# Designing a nanobody against Nematocida MAD1

The target is the spindle assembly checkpoint component MAD1 from Nematocida, possibly a single domain of it.

Target sequence: MDRREIDELNKKMSSTIDLVGNIFGYEVKLIGNNRLAIRSLYAFDEDDVFIITVTKNGMQLDMNDYLKKFEKERKLYLDGAKSLGAFLSAVTLSLFEKNTFQ

Starting nanobody, numbered sequentially like the target: QVQLQESGGGLVQAGGSLRLSCAGSGRTYGISRMAWFRQAPGKEREFVSSIYLLNGVTVYRDSVKGRFTIARDNAANAVYLQMNSLKPEDTAVYYCAAQVVLDWEYYWGQGTQVTVSS

In silico complex, binder last:
Amino acid sequence: MDRREIDELNKKMSSTIDLVGNIFGYEVKLIGNNRLAIRSLYAFDEDDVFIITVTKNGMQLDMNDYLKKFEKERKLYLDGAKSLGAFLSAVTLSLFEKNTFQ
Amino acid sequence: QVQLQESGGGLVQAGGSLRLSCAGSGRTYGISRMAWFRQAPGKEREFVSSIYLLNGVTVYRDSVKGRFTIARDNAANAVYLQMNSLKPEDTAVYYCAAQVVLDWEYYWGQGTQVTVSS
Repeated sequence: MDRREIDELNKKMSSTIDLVGNIFGYEVKLIGNNRLAIRSLYAFDEDDVFIITVTKNGMQLDMNDYLKKFEKERKLYLDGAKSLGAFLSAVTLSLFEKNTFQ
Repeated sequence: QVQLQESGGGLVQAGGSLRLSCAGSGRTYGISRMAWFRQAPGKEREFVSSIYLLNGVTVYRDSVKGRFTIARDNAANAVYLQMNSLKPEDTAVYYCAAQVVLDWEYYWGQGTQVTVSS
């Protein structure tokens, strides 16, 4: 690929990632080695991030200090419902309420 | 490359108001949000407020909620921080920042001094 093609691909990727983040309420950082950092648009602290590891068995949230703060949501939506999407949505609603009504 | 220029800092008495402005130039894509940070002498730089450029979501540090308002002027490529009911503890250098999509790096302005006297 020449330089022009690489630049156009990077612009499209950046635009797509930005749009997806704004639609679903999470921004993404690539950390390498099949890992992503994700952060809610409503997160207060720069360190308030989840780490996702992609394996042959799917995507899993790594246990870190931030994830530990969401024990209720983890038990209900990750352990019980086995849904990463439901978990992330519940976190978004919790953070949105703090950011909007506090 | 994004270049940021803050203005509007100064000296104000407690209870007063001040409006900071941040004008951006250069790169117009791949910036997810504009933010204000502040740093008081001897302290670490801390987040104050942000606004996401596509959907307008705003976030505020708890200690400034209800007193500060972040807004952007889409036509001017500028971000404002309206600071009301200022307290001496708001005294700091205020930095405008633009955050890059995907790698989360910041472009920083040079900062503007805000001093709140009692």

All structures and outcomes here are unverified predictions from a structural model, with nothing measured.

## The target's helix, strands and loops

What happens with Y29→E in the binder's CDR1 and L102→M in its CDR3?

The variant scores below the starting design. Y29 rests against the target's helix at K11, whereas glutamate finds no steady partner, despite its complementary charge. L102 packs against target I17 and L30, but methionine only grazes V28 and K29. Either loss could matter.

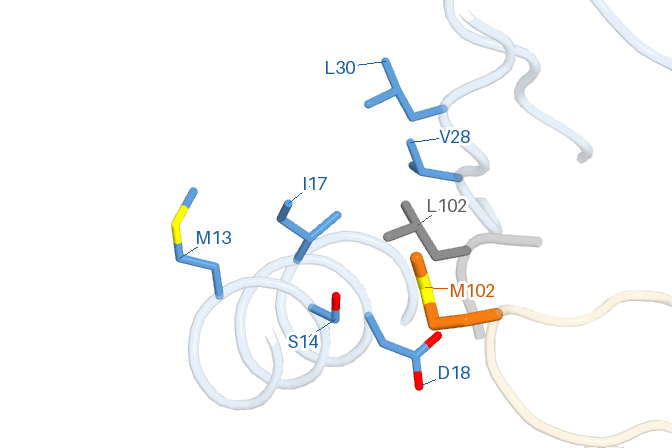
L102→M near target I17, V28 and L30, with the old side chain gray, the new one orange and target residues blue. Dashes in these pictures mark polar contacts in a single prediction; a bond that most other predictions lack is treated as absent in the text.

How does the binder respond to V59→I in CDR2 with D103→W in CDR3?

It ranks far worse, and the model cannot place it reliably. Originally V59 lies against target Y42, while D103 just brushes target K29. Both replacements add bulk, and tryptophan removes a charge, but neither can be singled out.

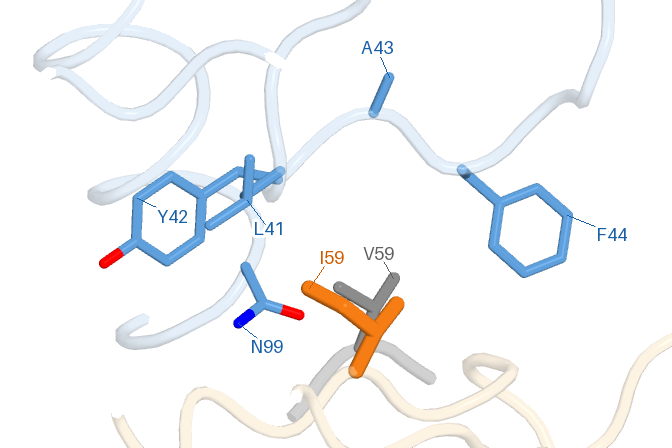
V59→I near target L41, Y42 and F44.

What about Y52→R in CDR2 with L102→N?

Predicted binding is weaker. Arginine trades tyrosine's hydrogen bond to target E27 for a salt bridge and still touches L41. The polar N102 keeps target I17 but loses L30, and binder W104 loses its hydrogen bond to the backbone of target V28. The new salt bridge does not appear to offset these losses.

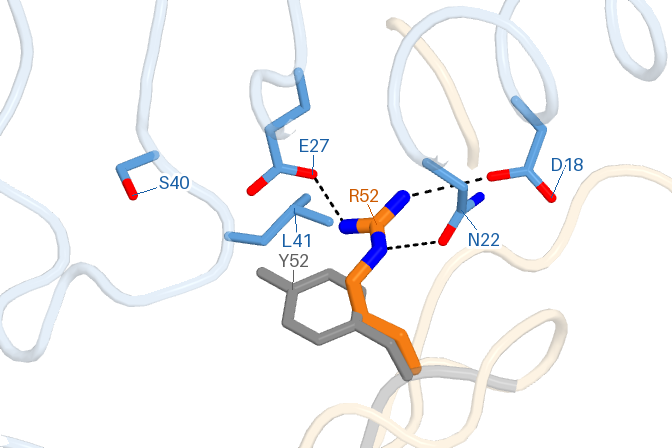
Y52→R near target E27 and L41.

## The charged patch and target N22

What follows from R33→K in CDR1 and N55→S in CDR2?

Predicted affinity rises, and this variant becomes the best design so far. R33 pairs with target E46, while lysine reaches both E46 and E27, though it too sits near the positive R39. The smaller serine gives up a hydrogen bond to the backbone of target N22, but still bonds to that residue through its own backbone and side chain. Binder V57 also gains contact with target L41.

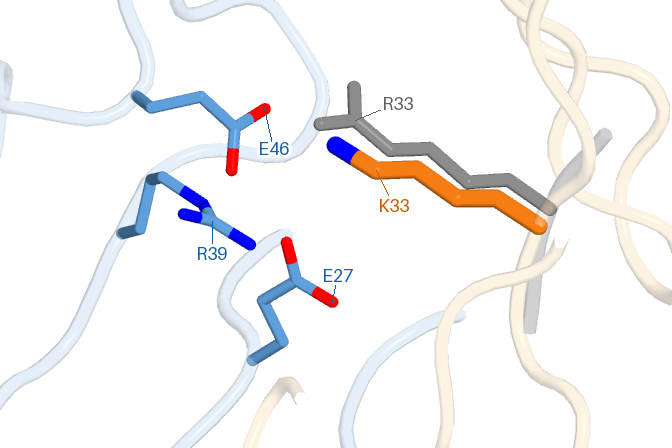
R33→K among target E27, R39 and E46.

And if Y29→F is combined with the reversal K33→R?

The score is about level, so the best design so far stands. Phenylalanine rests on target K11 as tyrosine does, and arginine keeps the E46 salt bridge while losing the one to E27. This suggests that either positive residue serves, and that S55 may account for more of the previous gain.

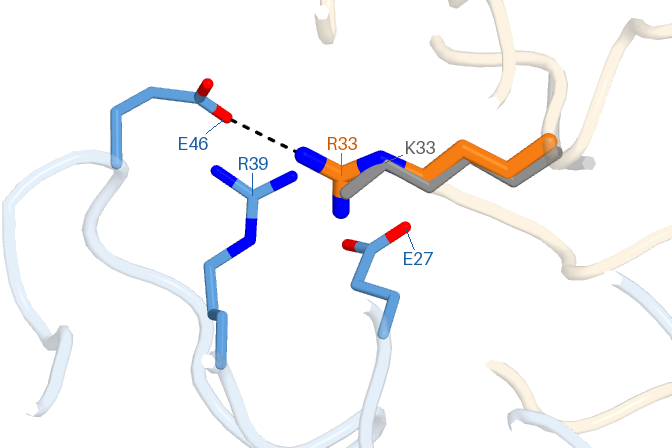
K33→R among target E27, R39 and E46.

How does CDR2 take Y52→I with S55→D?

This variant is far inferior by the score, with no trustworthy pose. Isoleucine cannot make tyrosine's hydrogen bond to target E27, and aspartate puts a charge where serine meets target N22. Without a dependable structure, the cause stays open.

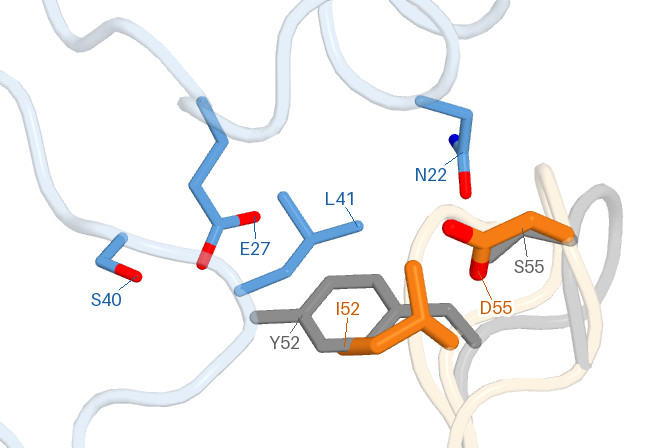
Y52→I and S55→D laid onto the earlier design's pose, near target N22, E27 and L41.

What comes of I31→W in CDR1 with S55→H?

The pair ranks worse than the best design so far. I31 only skims target D18, and tryptophan makes no lasting contact. Histidine hydrogen bonds to target N22 and reaches L41, but the bond from the binder's backbone to N22 disappears, as does binder L54's contact with target D18. A ring at 55 may shift this turn.

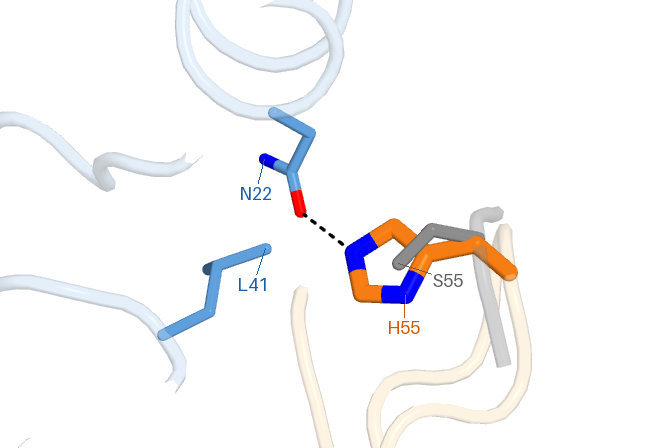
S55→H beside target N22 and L41.

## The strand face and the neighboring loop

What do V101→Y and W104→H do in CDR3?

The variant scores far below the best design so far, and its placement is uncertain. V101 fits against the target helix at S14 and D18. W104 spreads across the target strands, from E27–K29 to A37–R39, reaches V49 and bonds to V28's backbone. Histidine probably cannot cover that surface, although tyrosine might also crowd the helix.

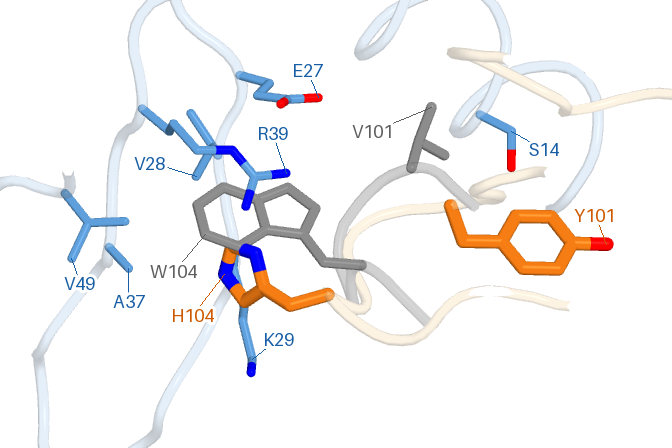
W104→H and V101→Y laid onto the earlier design's pose, near target S14, V28, A37 and R39.

Where do V57→I in CDR2 and Y106→W in CDR3 lead?

Predicted binding is stronger, and both changes are carried forward. The partners stay the same: I57 lies against target L41 and Y42, and W106 packs against and hydrogen bonds to target E46. The larger side chains may cover those residues more fully, but the contacts do not show which helps.

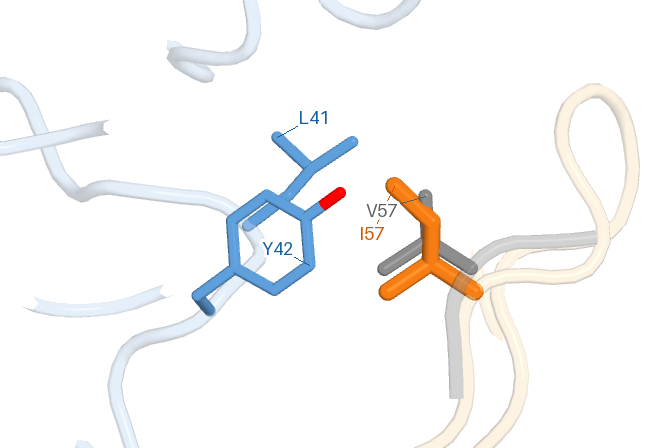
V57→I against target L41 and Y42.

How do L54→F and I57→L fare together in CDR2?

Predicted affinity falls sharply. Phenylalanine keeps leucine's contacts with target L19 and N22 but loses D18, while L57 retains L41 and Y42. Nearby, binder S55 loses its backbone bond to target N22, and binder F47 and V59 part from target F44. The altered shapes seem to unsettle CDR2 more widely, and new contacts from binder L102 do not compensate.

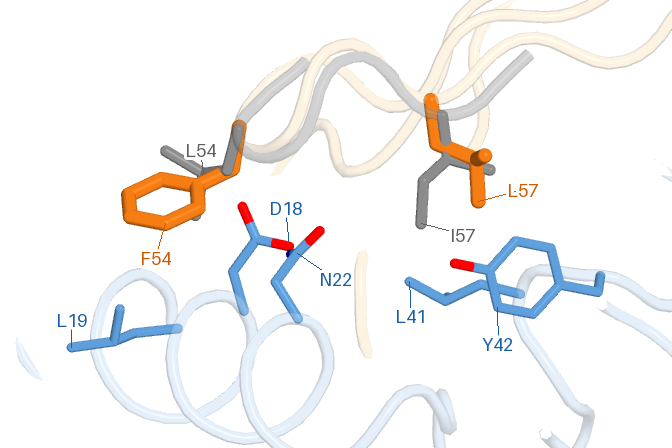
L54→F and I57→L near target D18, L19, N22, L41 and Y42.

## Along the helix and around target E27

What is the effect of Y29→G and I31→M in CDR1?

The ranking hardly moves, and neither change is kept. Glycine gives up the contact with target K11, while methionine, like isoleucine, scarcely reaches target D18. Both positions look peripheral, so losing K11 is probably not enough to explain the earlier result with Y29→E.

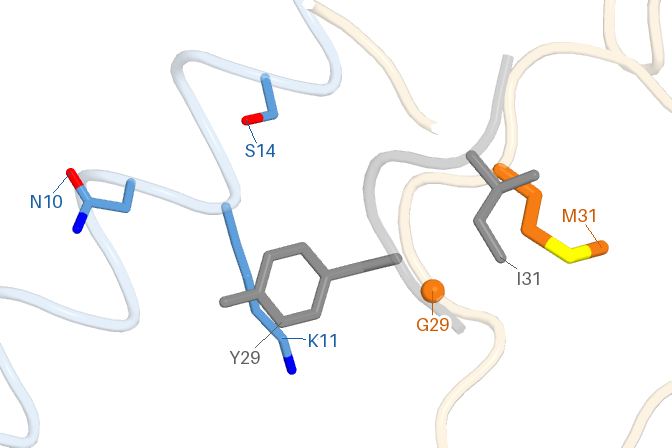
Y29→G and I31→M near target N10, K11 and S14.

What if Y52→H accompanies the reversal S55→N?

The result is inferior by the score. Histidine touches target L41 but no longer engages E27. Asparagine retains a side-chain hydrogen bond to target N22, without serine's backbone bond or packing, and binder L54 slips off target D18. This fits a preference for serine at 55, though histidine may share the cost.

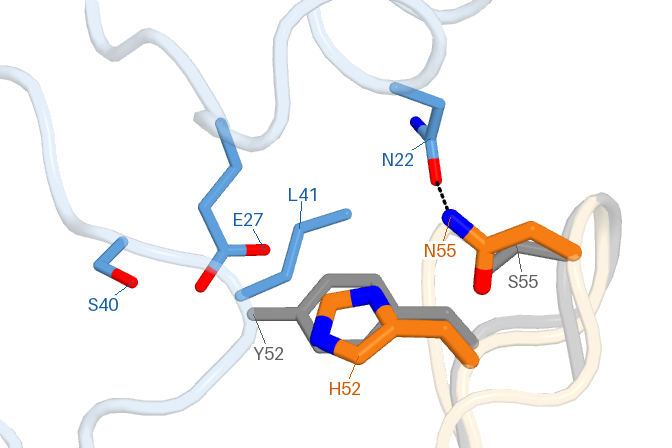
Y52→H and S55→N near target N22, E27 and L41.

What does S32→R in CDR1 bring alongside V101→I?

The variant scores below the best design so far. Serine hardly meets the target, whereas arginine forms a salt bridge with target E27 but also approaches the like-charged R39. Binder K33 and Q99 both lose their links to target E46. Since I101 keeps valine's contacts with target S14 and D18, crowding of positive charges is a plausible cause.

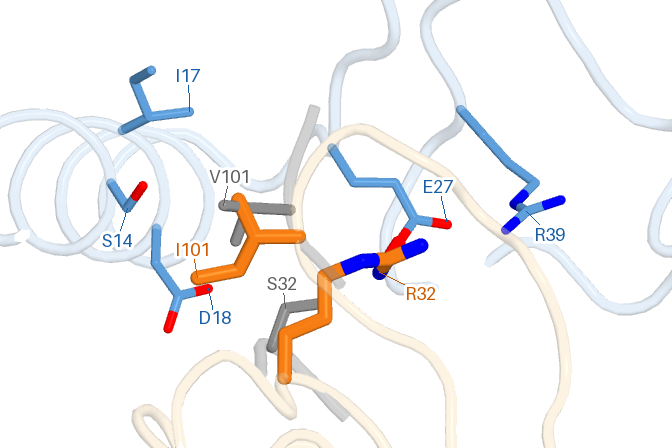
V101→I and S32→R near target S14, D18, E27 and R39.

## Between helix and strand, and across CDR2

How does the design respond to Y29→L with L102→D?

Predicted binding is essentially unchanged, and the best design so far stays. Leucine takes over the contact with target K11. Aspartate sits only loosely against the target, giving up L102's packing on I17 and its backbone bond with L30, and binder W104 loses its bond to target V28. The contacts do not explain why this costs so little.

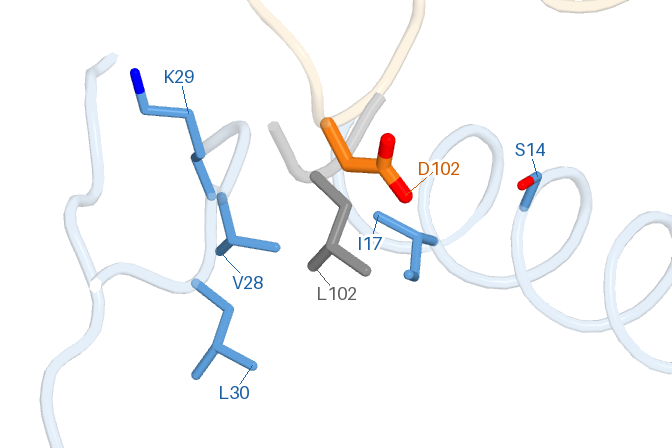
L102→D near target S14, I17, K29 and L30.

What happens when Y52→M is paired with L102→M?

This variant ranks better and becomes the best design so far. M52 keeps target L41 while giving up E27. M102 loses the backbone bond to target L30 but now packs against I17, V28 and L30, a nonpolar patch suited to a flexible, oily side chain. That may outweigh the lost links from binder K33 and Q99 to target E46. Methionine misses this fit when paired with Y29→E in the starting design, so its value may depend on context.

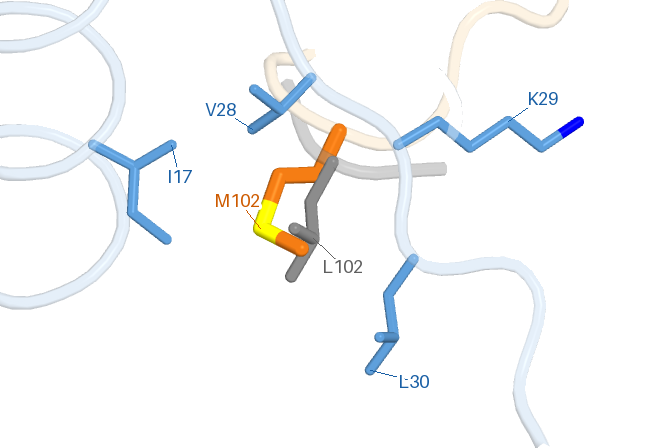
L102→M against target I17, V28 and L30.

What about V59→N with M102→E?

Predicted affinity falls. Asparagine exchanges packing on target Y42 and F44 for hydrogen bonds to N99 and the backbone of L41, and binder framework residues F47 and R61 also leave F44. Glutamate abandons the nonpolar patch to bond with target S14. The new hydrogen bonds appear a poor substitute for the packing, perhaps especially at 59, since an acid at 102 is tolerated in another variant.

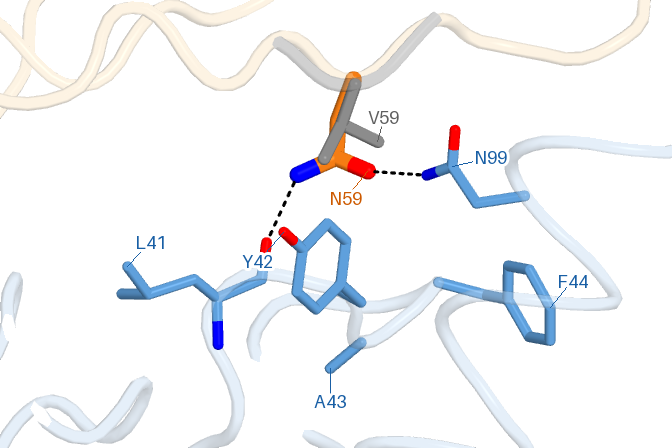
V59→N near target L41, Y42, F44 and N99.

How do G30→V in CDR1 and S55→T perform?

The variant ranks far worse. Where glycine only brushes target S14, valine presses against K11, S14 and S15, and binder Y29 loses K11. Threonine still touches target N22 but makes neither of serine's hydrogen bonds, and binder L54 loses target D18. Branching at either position may push the loops out of place.

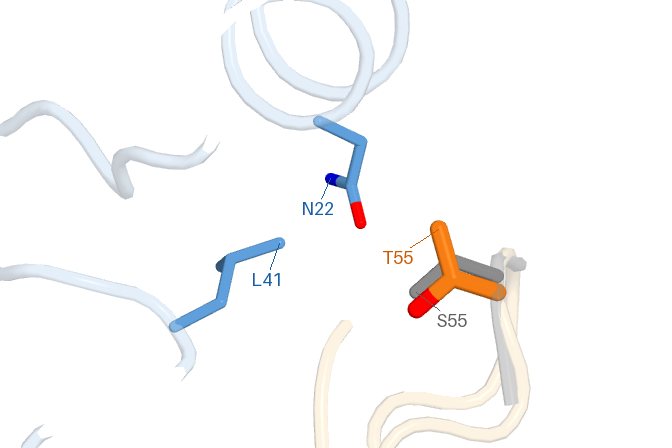
S55→T beside target N22 and L41.

## What the target wants from a binder

The best design overall carries R33→K, Y52→M, N55→S, V57→I, L102→M and Y106→W. It scores far above the start, with a confidently predicted interface.

Final sequence: QVQLQESGGGLVQAGGSLRLSCAGSGRTYGISKMAWFRQAPGKEREFVSSIMLLSGITVYRDSVKGRFTIARDNAANAVYLQMNSLKPEDTAVYYCAAQVVMDWEWYWGQGTQVTVSS

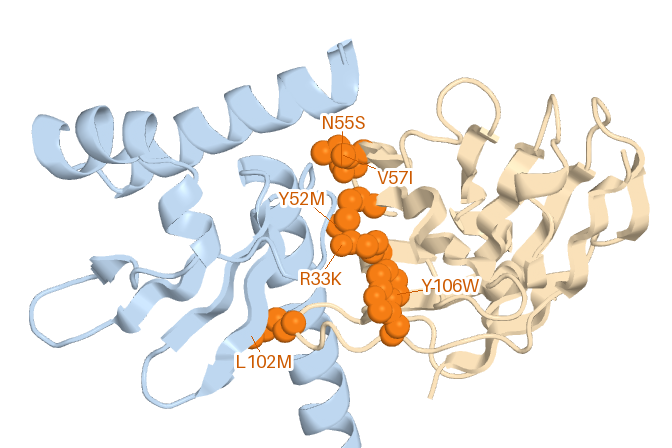
The final complex, with the target pale blue, the binder pale orange and side chains that differ from the start as orange spheres.

Because the changes come in pairs, preferences at single positions are inferences. In CDR3, the predictions favor the broad ring of W104 across the target strands, compact V101 against the helix, and W106 beside target E46. M102 suits the target's I17, V28 and L30 patch, although that position allows some variety.

In CDR2, they favor a small hydrogen-bonding serine at 55 facing target N22, with L54 against the helix. Nonpolar M52, I57 and V59 cover the target loop at L41, Y42 and F44. In CDR1, lysine or arginine at 33 serves the acidic pair E27 and E46 on the target, while position 29 accepts several uncharged residues.

The predictions argue against extra positive charge near target R39, larger or charged residues at binder position 55, added bulk at 30 or 54, a smaller ring at 104, and trading the packing around target F44 for polar contacts.